# Side-chain swaps in a minibinder against a YgjP-like protein

The target is a YgjP-like metallopeptidase domain-containing protein from Idiomarinaceae.

Target sequence: MQVGGHSVEITRKRIKHLYLRVKAPGTVQVSAPKHWPMLYVRSLVKARQNWIEQQLDKLAQQPTMLAPSYEEGATIYFTGKAYQLRAVATSQRAMVSINDPHITLQLKQPTDLVARERLLDKWYRQQLKQRIEQLLDYWQPIMRVAASDFGVRKMKTRWGSCNIRSKKIWLNFDLIKKAPESLEYVVVHELTHLYERYHNQRFYRLMDEFLPDWQARKHSLNHHE

Starting binder: MIREIELDEVTGLPPGARIYIRDDIVYATYNDGNGAIEFAVPIDESVDLEELADDLIEEIESQ

This is the structural model for those sequences.
Amino acid sequence: MQVGGHSVEITRKRIKHLYLRVKAPGTVQVSAPKHWPMLYVRSLVKARQNWIEQQLDKLAQQPTMLAPSYEEGATIYFTGKAYQLRAVATSQRAMVSINDPHITLQLKQPTDLVARERLLDKWYRQQLKQRIEQLLDYWQPIMRVAASDFGVRKMKTRWGSCNIRSKKIWLNFDLIKKAPESLEYVVVHELTHLYERYHNQRFYRLMDEFLPDWQARKHSLNHHE
Amino acid sequence: MIREIELDEVTGLPPGARIYIRDDIVYATYNDGNGAIEFAVPIDESVDLEELADDLIEEIESQ
């Protein structure tokens, strides 16, 4: 389908609601409920032409990002500690290892910065998920709640969220770079939302009960990046 | 006439996300500078705004 000269891919799925996705390098995808008339789907998509064009313009104007350095000897953080990045060649499976003060990436083409980024980010995500699982195993029985699931994603302005209806919690990817006490604070915070949706008096009394030093942990997380 | 209604009862929406009504359609949108997602749900008696917000959050994570 064409919308204002842009190619739009439409896929029908077993989903409840129609959604559009715009992503790099300028892909526009529409997912529509399987039983909707295509004429109706096309009319909805056409009504969003201005929104689609605005999102494509934002992608085309993507600023030079201050990306984390993946160069040899760059400072990277893990569990609140600074390490120096090292990359070495291997003919074996790619892996990450820690030998203080280094985090070493072993990969076939160690000069390939994209491969370094992919390996390190994959390892960060795995490390974070393992720690979240351990925290959930510890805290859920104590707090007498159960999240239905958890997810990890990079977030710009918050460290976590809780979907009260599905009971799924989300944790910020960057928490793996912070002190373990900060990750624990965010997990307990999001689990507390299973009792109380809003940051009201009841919410803070529950936090005081479960994690008495939560205010100090919150302060440390927000001021020590 | 264009009207935007913010959800007072919906929590946990990330920055760059919003929910609003325009031309009898509920839009739930998100943009983080690297991409965008928009749900478009025609208004009827079965629209659940909290469910829609949750679907948006889950779709953000599915990248």
């Amino acid at each position: 389908m064409q919308v204002g000269g842009h190619s739009v891919e439409i896929t029908r799925k077993r989903i409840k609601h129609l959604y559009l996705r715009v992503k790099a390098p300028g892909t526009v995808q529409v997912s529509a409920p399987k039983h909707w008339p295509m004429l109706y789907v096309r009319s909805l998509v056409k009504a969003r032409q201005n929104w689609i064009e605005q999102q494509l313009d934002k992608l085309a104007q993507q600023p030079t990002m201050l990306a984390p350095s993946y160069e040899e000897g760059a400072t990277i953080y893990f569990t609140g500690k600074a390490y120096q990045l090292r990359a070495v060649a291997t003919s074996q499976r790619a892996m990450v290892s820690i030998n203080d003060p280094h985090i070493t990436l072993q990969l076939k083409q160690p000069t390939d910065l994209v491969a370094r980024e992919r390996l390190l980010d994959k390892w960060y995500r795995q490390q974070l998920k393992q720690r979240i699982e351990q925290l959930l195993d510890y805290w859920q029985p104590i707090m007498r709640v159960a999240a239905s699931d958890f997810g990890v994603r990079k977030m710009k302005t918050r460290w976590g969220s809780c979907n009260i209806r599905s009971k799924k919690i989300w944790l910020n990817f960057d928490l793996i770079k912070k002190a373990p006490e900060s990750l624990e604070y965010v997990v307990v915070h999001e689990l507390t939302h299973l009792y109380e949706r809003y940051h009201n008096q009841r919410f803070y009394r529950l936090m005081d009960e479960f994690l008495p030093d939560w205010q100090a942990r919150k302060h440390s997380l927000n001021h020590h990046e | 006439m264009i009207r935007e209604i913010e959800l007072d009862e919906v929590t946990g929406l990330p920055p760059g996300a919003r929910i609003y009504i325009r031309d009898d359609i509920v839009y739930a949108t998100y943009n983080d500078g690297n991409g965008a997602i928009e749900f478009a749900v025609p208004i009827d008696e079965s629209v659940d705004l909290e469910e829609l917000a949750d679907d948006l959050i889950e779709e953000i994570e599915s990248q």

All structures and binding outcomes here are computer predictions, not measurements.

## Asp8Ser

Asp8 lies in a loop of the starting binder, our initial reference, and has no lasting contact with the target. Swapping it for serine removes a negative charge and leaves predicted binding about the same.

Ser8 is equally detached, which probably explains the indifference. A salt bridge appears elsewhere, between binder Asp48 and target Arg197, without evident benefit. The swap is not kept.

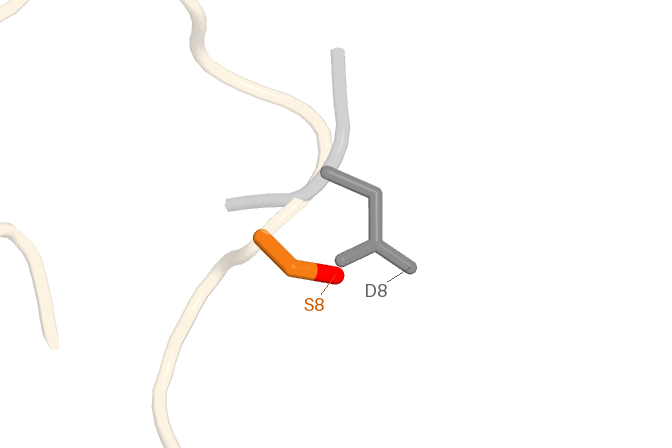
Asp8Ser, with the old side chain in gray overlaid on the new in orange; target residues, blue in other close-ups, are too distant to be drawn. In every panel, a dashed line is a polar contact in that particular model; some don't hold up in repeat predictions, and the text doesn't count them.

## Glu61Tyr

Glu61, near the end of the binder's helix, only grazes target Arg153. With tyrosine in its place, the mutant is predicted to bind more weakly.

It has no reliable placement on the target, so no new contacts can be assigned. The faint original contact does not explain the loss, and the reference stands.

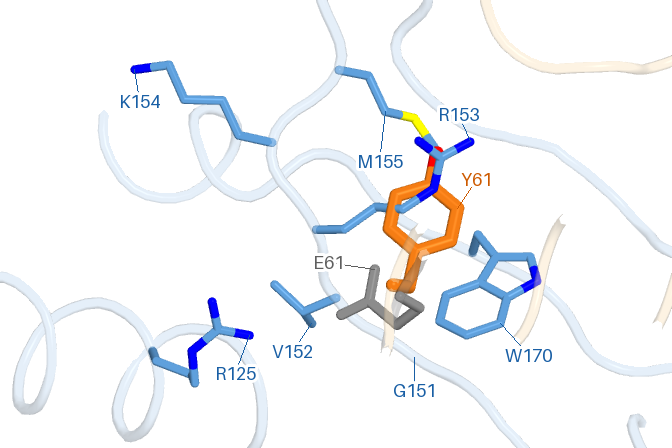
Glu61Tyr superimposed on the reference pose, near target Arg153, Met155 and Trp170.

## Glu61Leu

The same glutamate, at the fringe of target Arg153, now becomes the nonpolar leucine. The modelled interaction gets much weaker.

Again the binder's position is uncertain. Leucine generally suits a helix, and the contacts offer no clear reason for so large an effect. Glu61 stays.

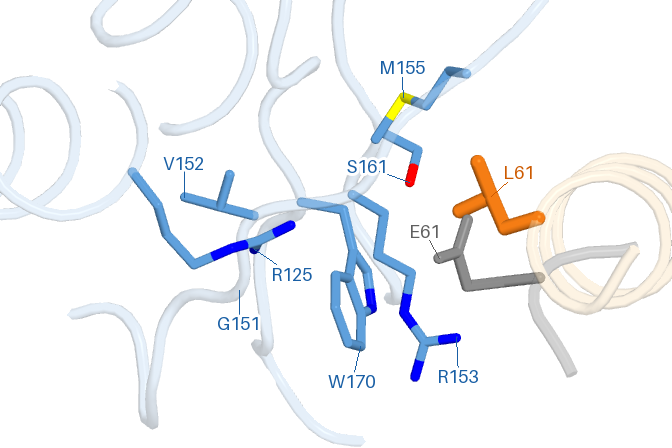
Glu61Leu, with target residues including Arg153, Ser161 and Trp170.

## Asp48Asn/Glu50Leu/Leu52Arg/Asp54Glu

This mutant alters the binder's loop residue Asp48 and three helix positions. Asp48 and Asp54 have no regular partners, while Glu50 brushes target Arg197 and Leu52 brushes target His17. The result is a far poorer predicted binder, and none of the swaps is kept.

No dependable bound arrangement emerges. Removing two acids and adding an arginine may reduce attraction to the basic target residues nearby, or losing Leu52 may disturb the binder's own packing. No single swap can be blamed.

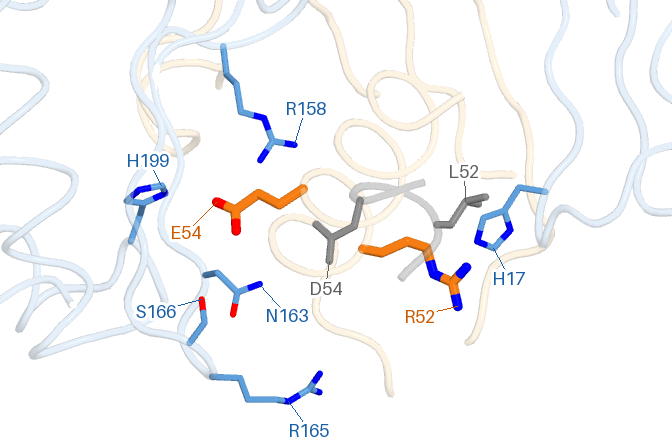
Leu52Arg and Asp54Glu, with target residues including His17, Arg158 and Arg165.

## Ala36Asn

Ala36, in the binder's third strand, forms a backbone hydrogen bond with target Val22 and nestles against target Trp51 and Gln55. With asparagine here, predicted binding is much weaker.

The mutant cannot be placed with confidence. A likely reason is that a space suited to a methyl group cannot take a larger, polar amide without disturbing the strand pairing. The reference keeps its alanine.

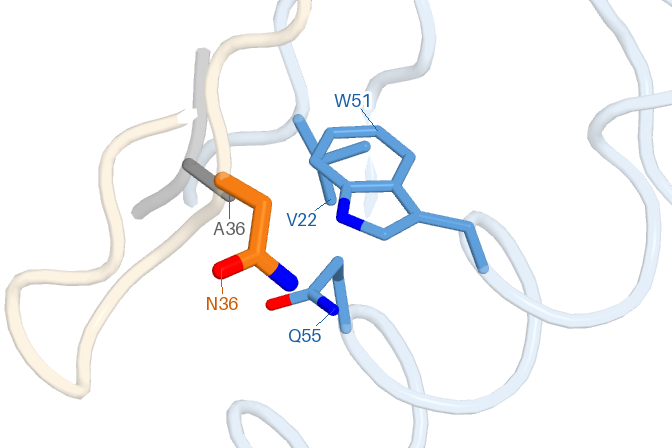
Ala36Asn superimposed on the reference pose, beside target Val22, Trp51 and Gln55.

## Asn31Gln

Asn31, in the binder's second strand, hydrogen-bonds to target Gln55. Glutamine offers the same amide on a longer arm, and the modelled interaction is essentially unchanged.

Gln31 bonds to both Gln55 and Lys58 of the target, and binder Asn34 gains a backbone bond to target Ala24. Such bonds may add little because they replace bonds to water. Asn31 is retained.

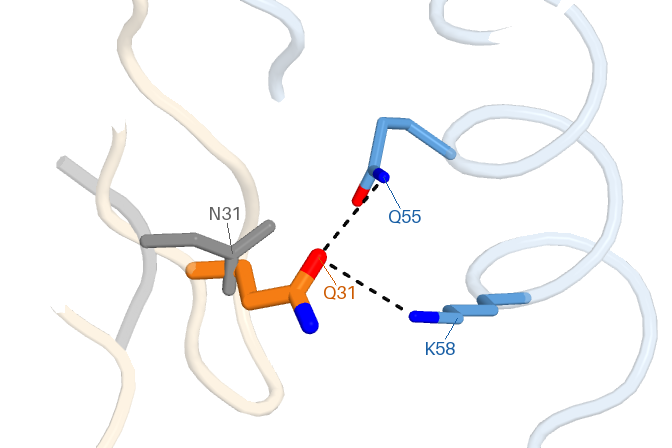
Asn31Gln, with target Gln55 and Lys58.

## Ala36Ser

Serine adds just a hydroxyl to binder Ala36, which pairs with target Val22 and rests on Trp51 and Gln55. This mutant is a poorer predicted binder and is set aside.

Its binding geometry is unresolved, although the penalty is milder than with asparagine. Together the two swaps suggest that the site prefers a small, nonpolar side chain, perhaps because a polar group must shed water without finding a good partner.

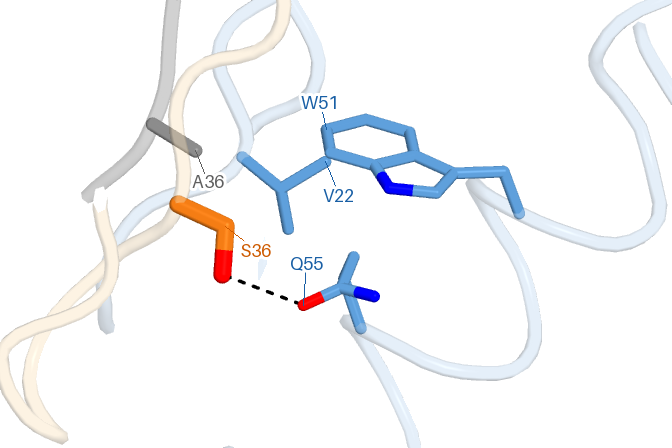
Ala36Ser, with target Val22, Trp51 and Gln55.

## Phe39Leu

Phe39, in the binder's third strand, lies against target His17 and Tyr19. Leucine keeps the position hydrophobic but removes the ring. The mutant is predicted to bind more tightly and becomes the reference.

Leu39 touches only Tyr19, while target His17 gains a hydrogen bond from binder Asp55. Binder Thr29 now meets target Trp51, and binder Ala40 settles against target Leu18. In exchange, binder Ile37 loses contact with target Arg21, and binder Glu59 loses its hydrogen bonds to Tyr19 and Arg21. The smaller side chain plausibly lets the surrounding interface seat better.

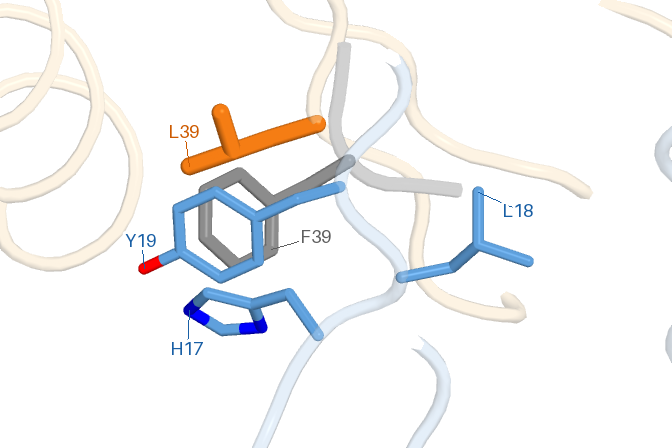
Phe39Leu, with target His17, Leu18 and Tyr19.

## Leu39Ile/Glu50Asp/Glu59Asp/Ser62Val

One swap falls on binder Leu39, which contacts target Tyr19, and three fall in the helix. There, Glu50 leans on target Arg197 and Tyr198, Glu59 touches target Tyr19 and forms a salt bridge with Arg21, and Ser62 skims target Arg153. Predicted binding is weaker, so the Phe39Leu reference stands.

Ile39 touches both His17 and Tyr19, and Asp59 preserves the glutamate's contacts. Asp50 scarcely reaches Arg197, and Val62 has no consistent partner. Target His17 also loses its contacts with binder Leu52 and Asp55. Isoleucine may compete with the helix for this histidine, but the four swaps cannot be separated.

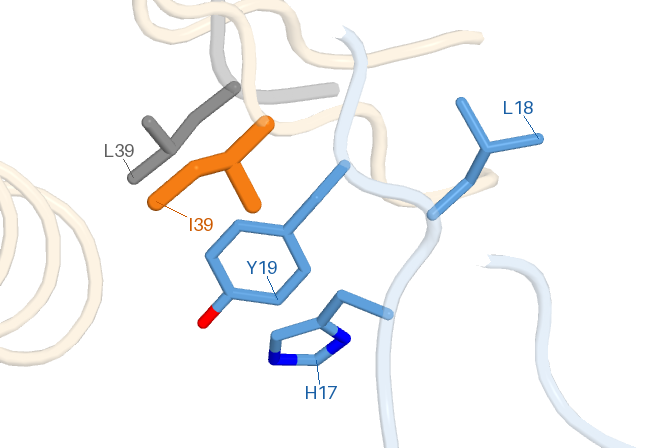
The Leu39Ile swap, with target His17, Leu18 and Tyr19.

## Glu51Gly

In the reference, helix residue Glu51 forms salt bridges with target Lys16 and Arg165 and lies along the latter. Glycine removes the whole side chain. Predicted binding stays about level, and the swap is not adopted.

Gly51 makes no persistent contact, and a salt bridge between binder Asp32 and target Lys156 also disappears. These ion pairs apparently contribute little overall, as is common on water-exposed surfaces.

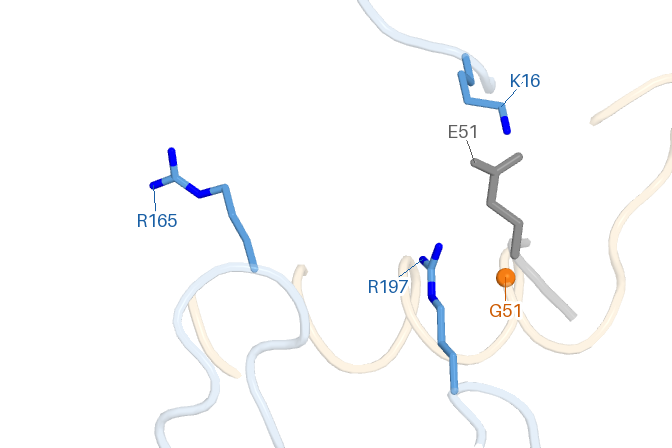
Glu51Gly, with target Lys16, Arg165 and Arg197.

## Thr29Trp

Thr29, in the binder's second strand, sits against target Trp51. When it becomes tryptophan, the modelled interaction gets far weaker.

The complex no longer has a trustworthy geometry. Two indole rings can stack where there is room, but threonine probably already fills this gap, so the added bulk would hold the sheet off the target helix. Thr29 remains.

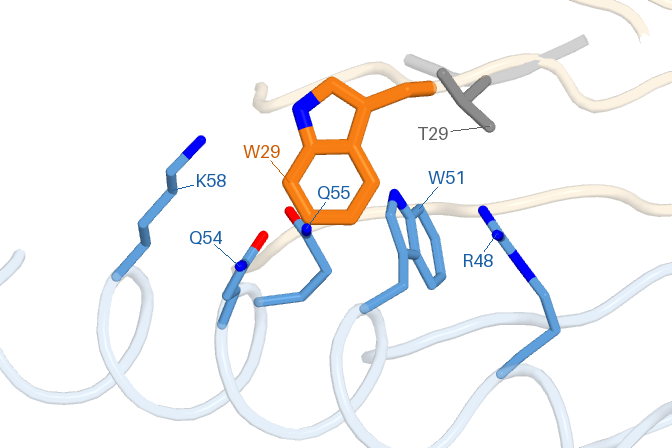
Thr29Trp superimposed on the reference pose, near target Arg48, Trp51 and Gln55.

## Val41His

Val41, in the binder's third strand, makes only glancing contact with target His17 and Trp36. The histidine mutant is a better predicted binder, giving a new reference, Phe39Leu/Val41His.

His41 hydrogen-bonds to the backbone of target Lys16 and to His17. Its longer, polar side chain seems to secure this end of the paired strands in a way valine cannot.

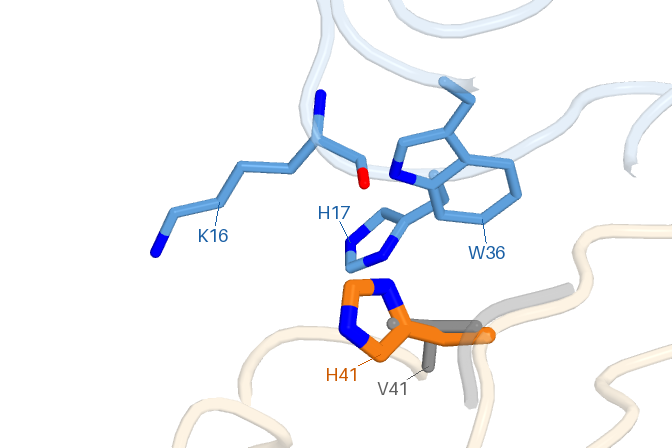
Val41His, with target Lys16, His17 and Trp36.

## Thr11Ser/Glu38Leu/His41Val/Glu50Arg

Binder loop residue Thr11 lightly touches target Tyr198, and helix residue Glu50 rests on target Arg197. In the third strand, Glu38 pairs with the backbone of target Leu20, lies against Arg48 and Trp51, and forms a salt bridge with Arg48. His41, bonded to target Lys16 and His17, reverts to valine. Predicted binding is stronger, and all four swaps pass into the reference.

Leu38 keeps the backbone bond and fits against Leu20 and Trp51, while binder Ala40 gains contact with target Leu44. Ser11 and Arg50 have no stable partners, and Val41 gives up the histidine's hydrogen bonds. Nonpolar packing at position 38 is the most plausible source of the gain, despite the lost salt bridge, but no mutant tests it alone.

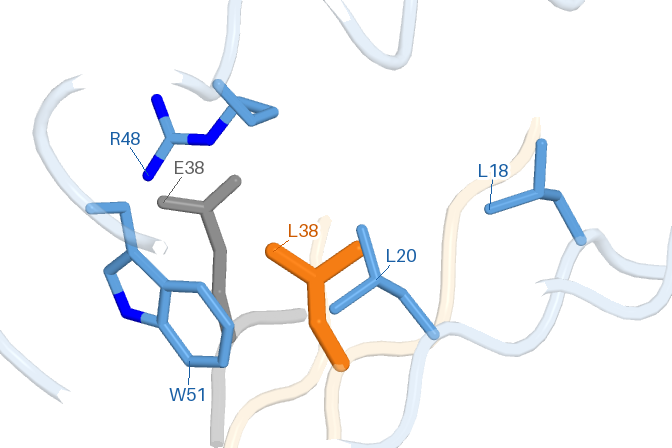
The Glu38Leu swap, with target Leu18, Leu20, Arg48 and Trp51.

## Glu61Ile

In this reference, binder Glu61 just reaches target Trp170. Swapping it for isoleucine makes no appreciable difference to predicted binding, and the glutamate is kept.

Ile61 contacts target Cys162 to no clear advantage. The earlier losses with tyrosine and leucine therefore do not imply that this position always needs an acid. Either side-chain shape or the changed background could account for the difference.

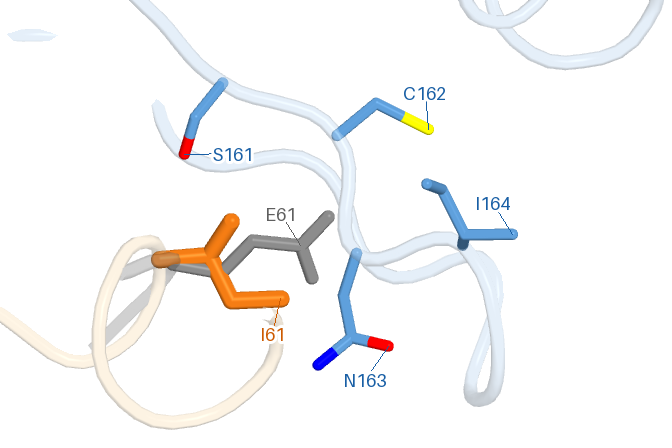
Glu61Ile, with the old binder overlaid on the new pose, near target Ser161, Cys162, Asn163 and Ile164.

## Leu39Phe

Binder Leu39, resting on target Tyr19, returns to the original phenylalanine. The mutant is predicted to bind much more weakly, so leucine stays.

Phe39 again spans His17 and Tyr19, and the binder shifts. Binder Ile37 regains target Arg21, and binder Asn34 and Glu59 form hydrogen bonds with target Ala24 and Tyr19, respectively. However, binder Ile25 leaves target Leu44 and binder Tyr20 loses its bond to target Arg48, although that arginine also escapes the like charge of binder Arg22. The ring may tilt the sheet away from the target helix. Leucine is thus favored over phenylalanine in two backgrounds.

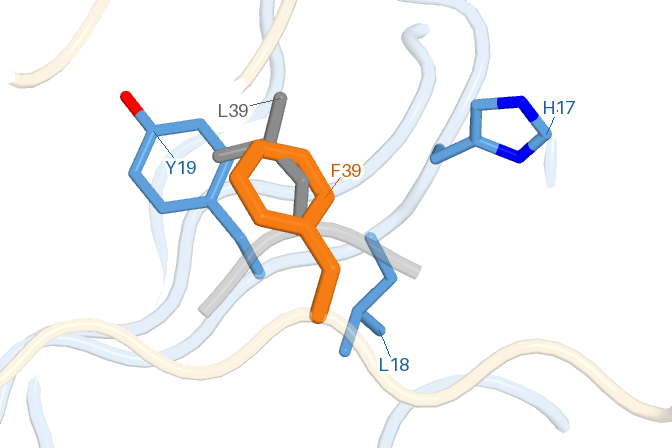
Leu39Phe, with target His17, Leu18 and Tyr19.

## Thr11Ser/Glu38Leu/Phe39Leu/Glu50Arg and what the target wants

The best design overall carries these four swaps. It is a far better predicted binder than the start, and its interface is modelled with confidence.

Final binder: MIREIELDEVSGLPPGARIYIRDDIVYATYNDGNGAILLAVPIDESVDLRELADDLIEEIESQ

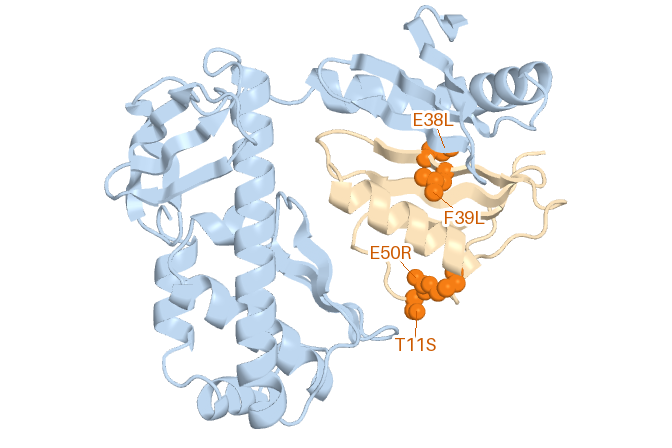
The final complex, with the target in pale blue, the binder in pale orange and the Thr11Ser/Glu38Leu/Phe39Leu/Glu50Arg side chains as orange spheres.

The predictions favor a binder that extends the target's sheet, with binder positions 36, 38 and 40 pairing through their backbones with target Val22, Leu20 and Leu18. Their side chains are nonpolar and meet the target helices: Ala36 and Leu38 at Trp51, and Ala40 at Leu44. The support for Leu38 comes only from a combined mutant. Leu39, against target Tyr19, is the best-supported improvement.

Around this strand, compact Thr29 suits target Trp51, and either amide at binder position 31 serves target Gln55. His41 helps as a single swap, although it is untested alongside Leu38. The binder's helix covers target His17 with Leu52 and Asp55, and offers Glu59 to target Arg21. Binder Tyr20 and Tyr27 meet target Arg48, Ile25 meets Leu44, and Pro42 meets Trp36 and Tyr40, but no swap probes these positions.

The predictions disfavor larger or polar side chains at binder position 36, tryptophan at 29 and phenylalanine at 39. Replacing Glu61 brings no gain and sometimes a loss. Overall, a close fit along the paired strands appears to matter more than added hydrogen bonds or salt bridges at the rim.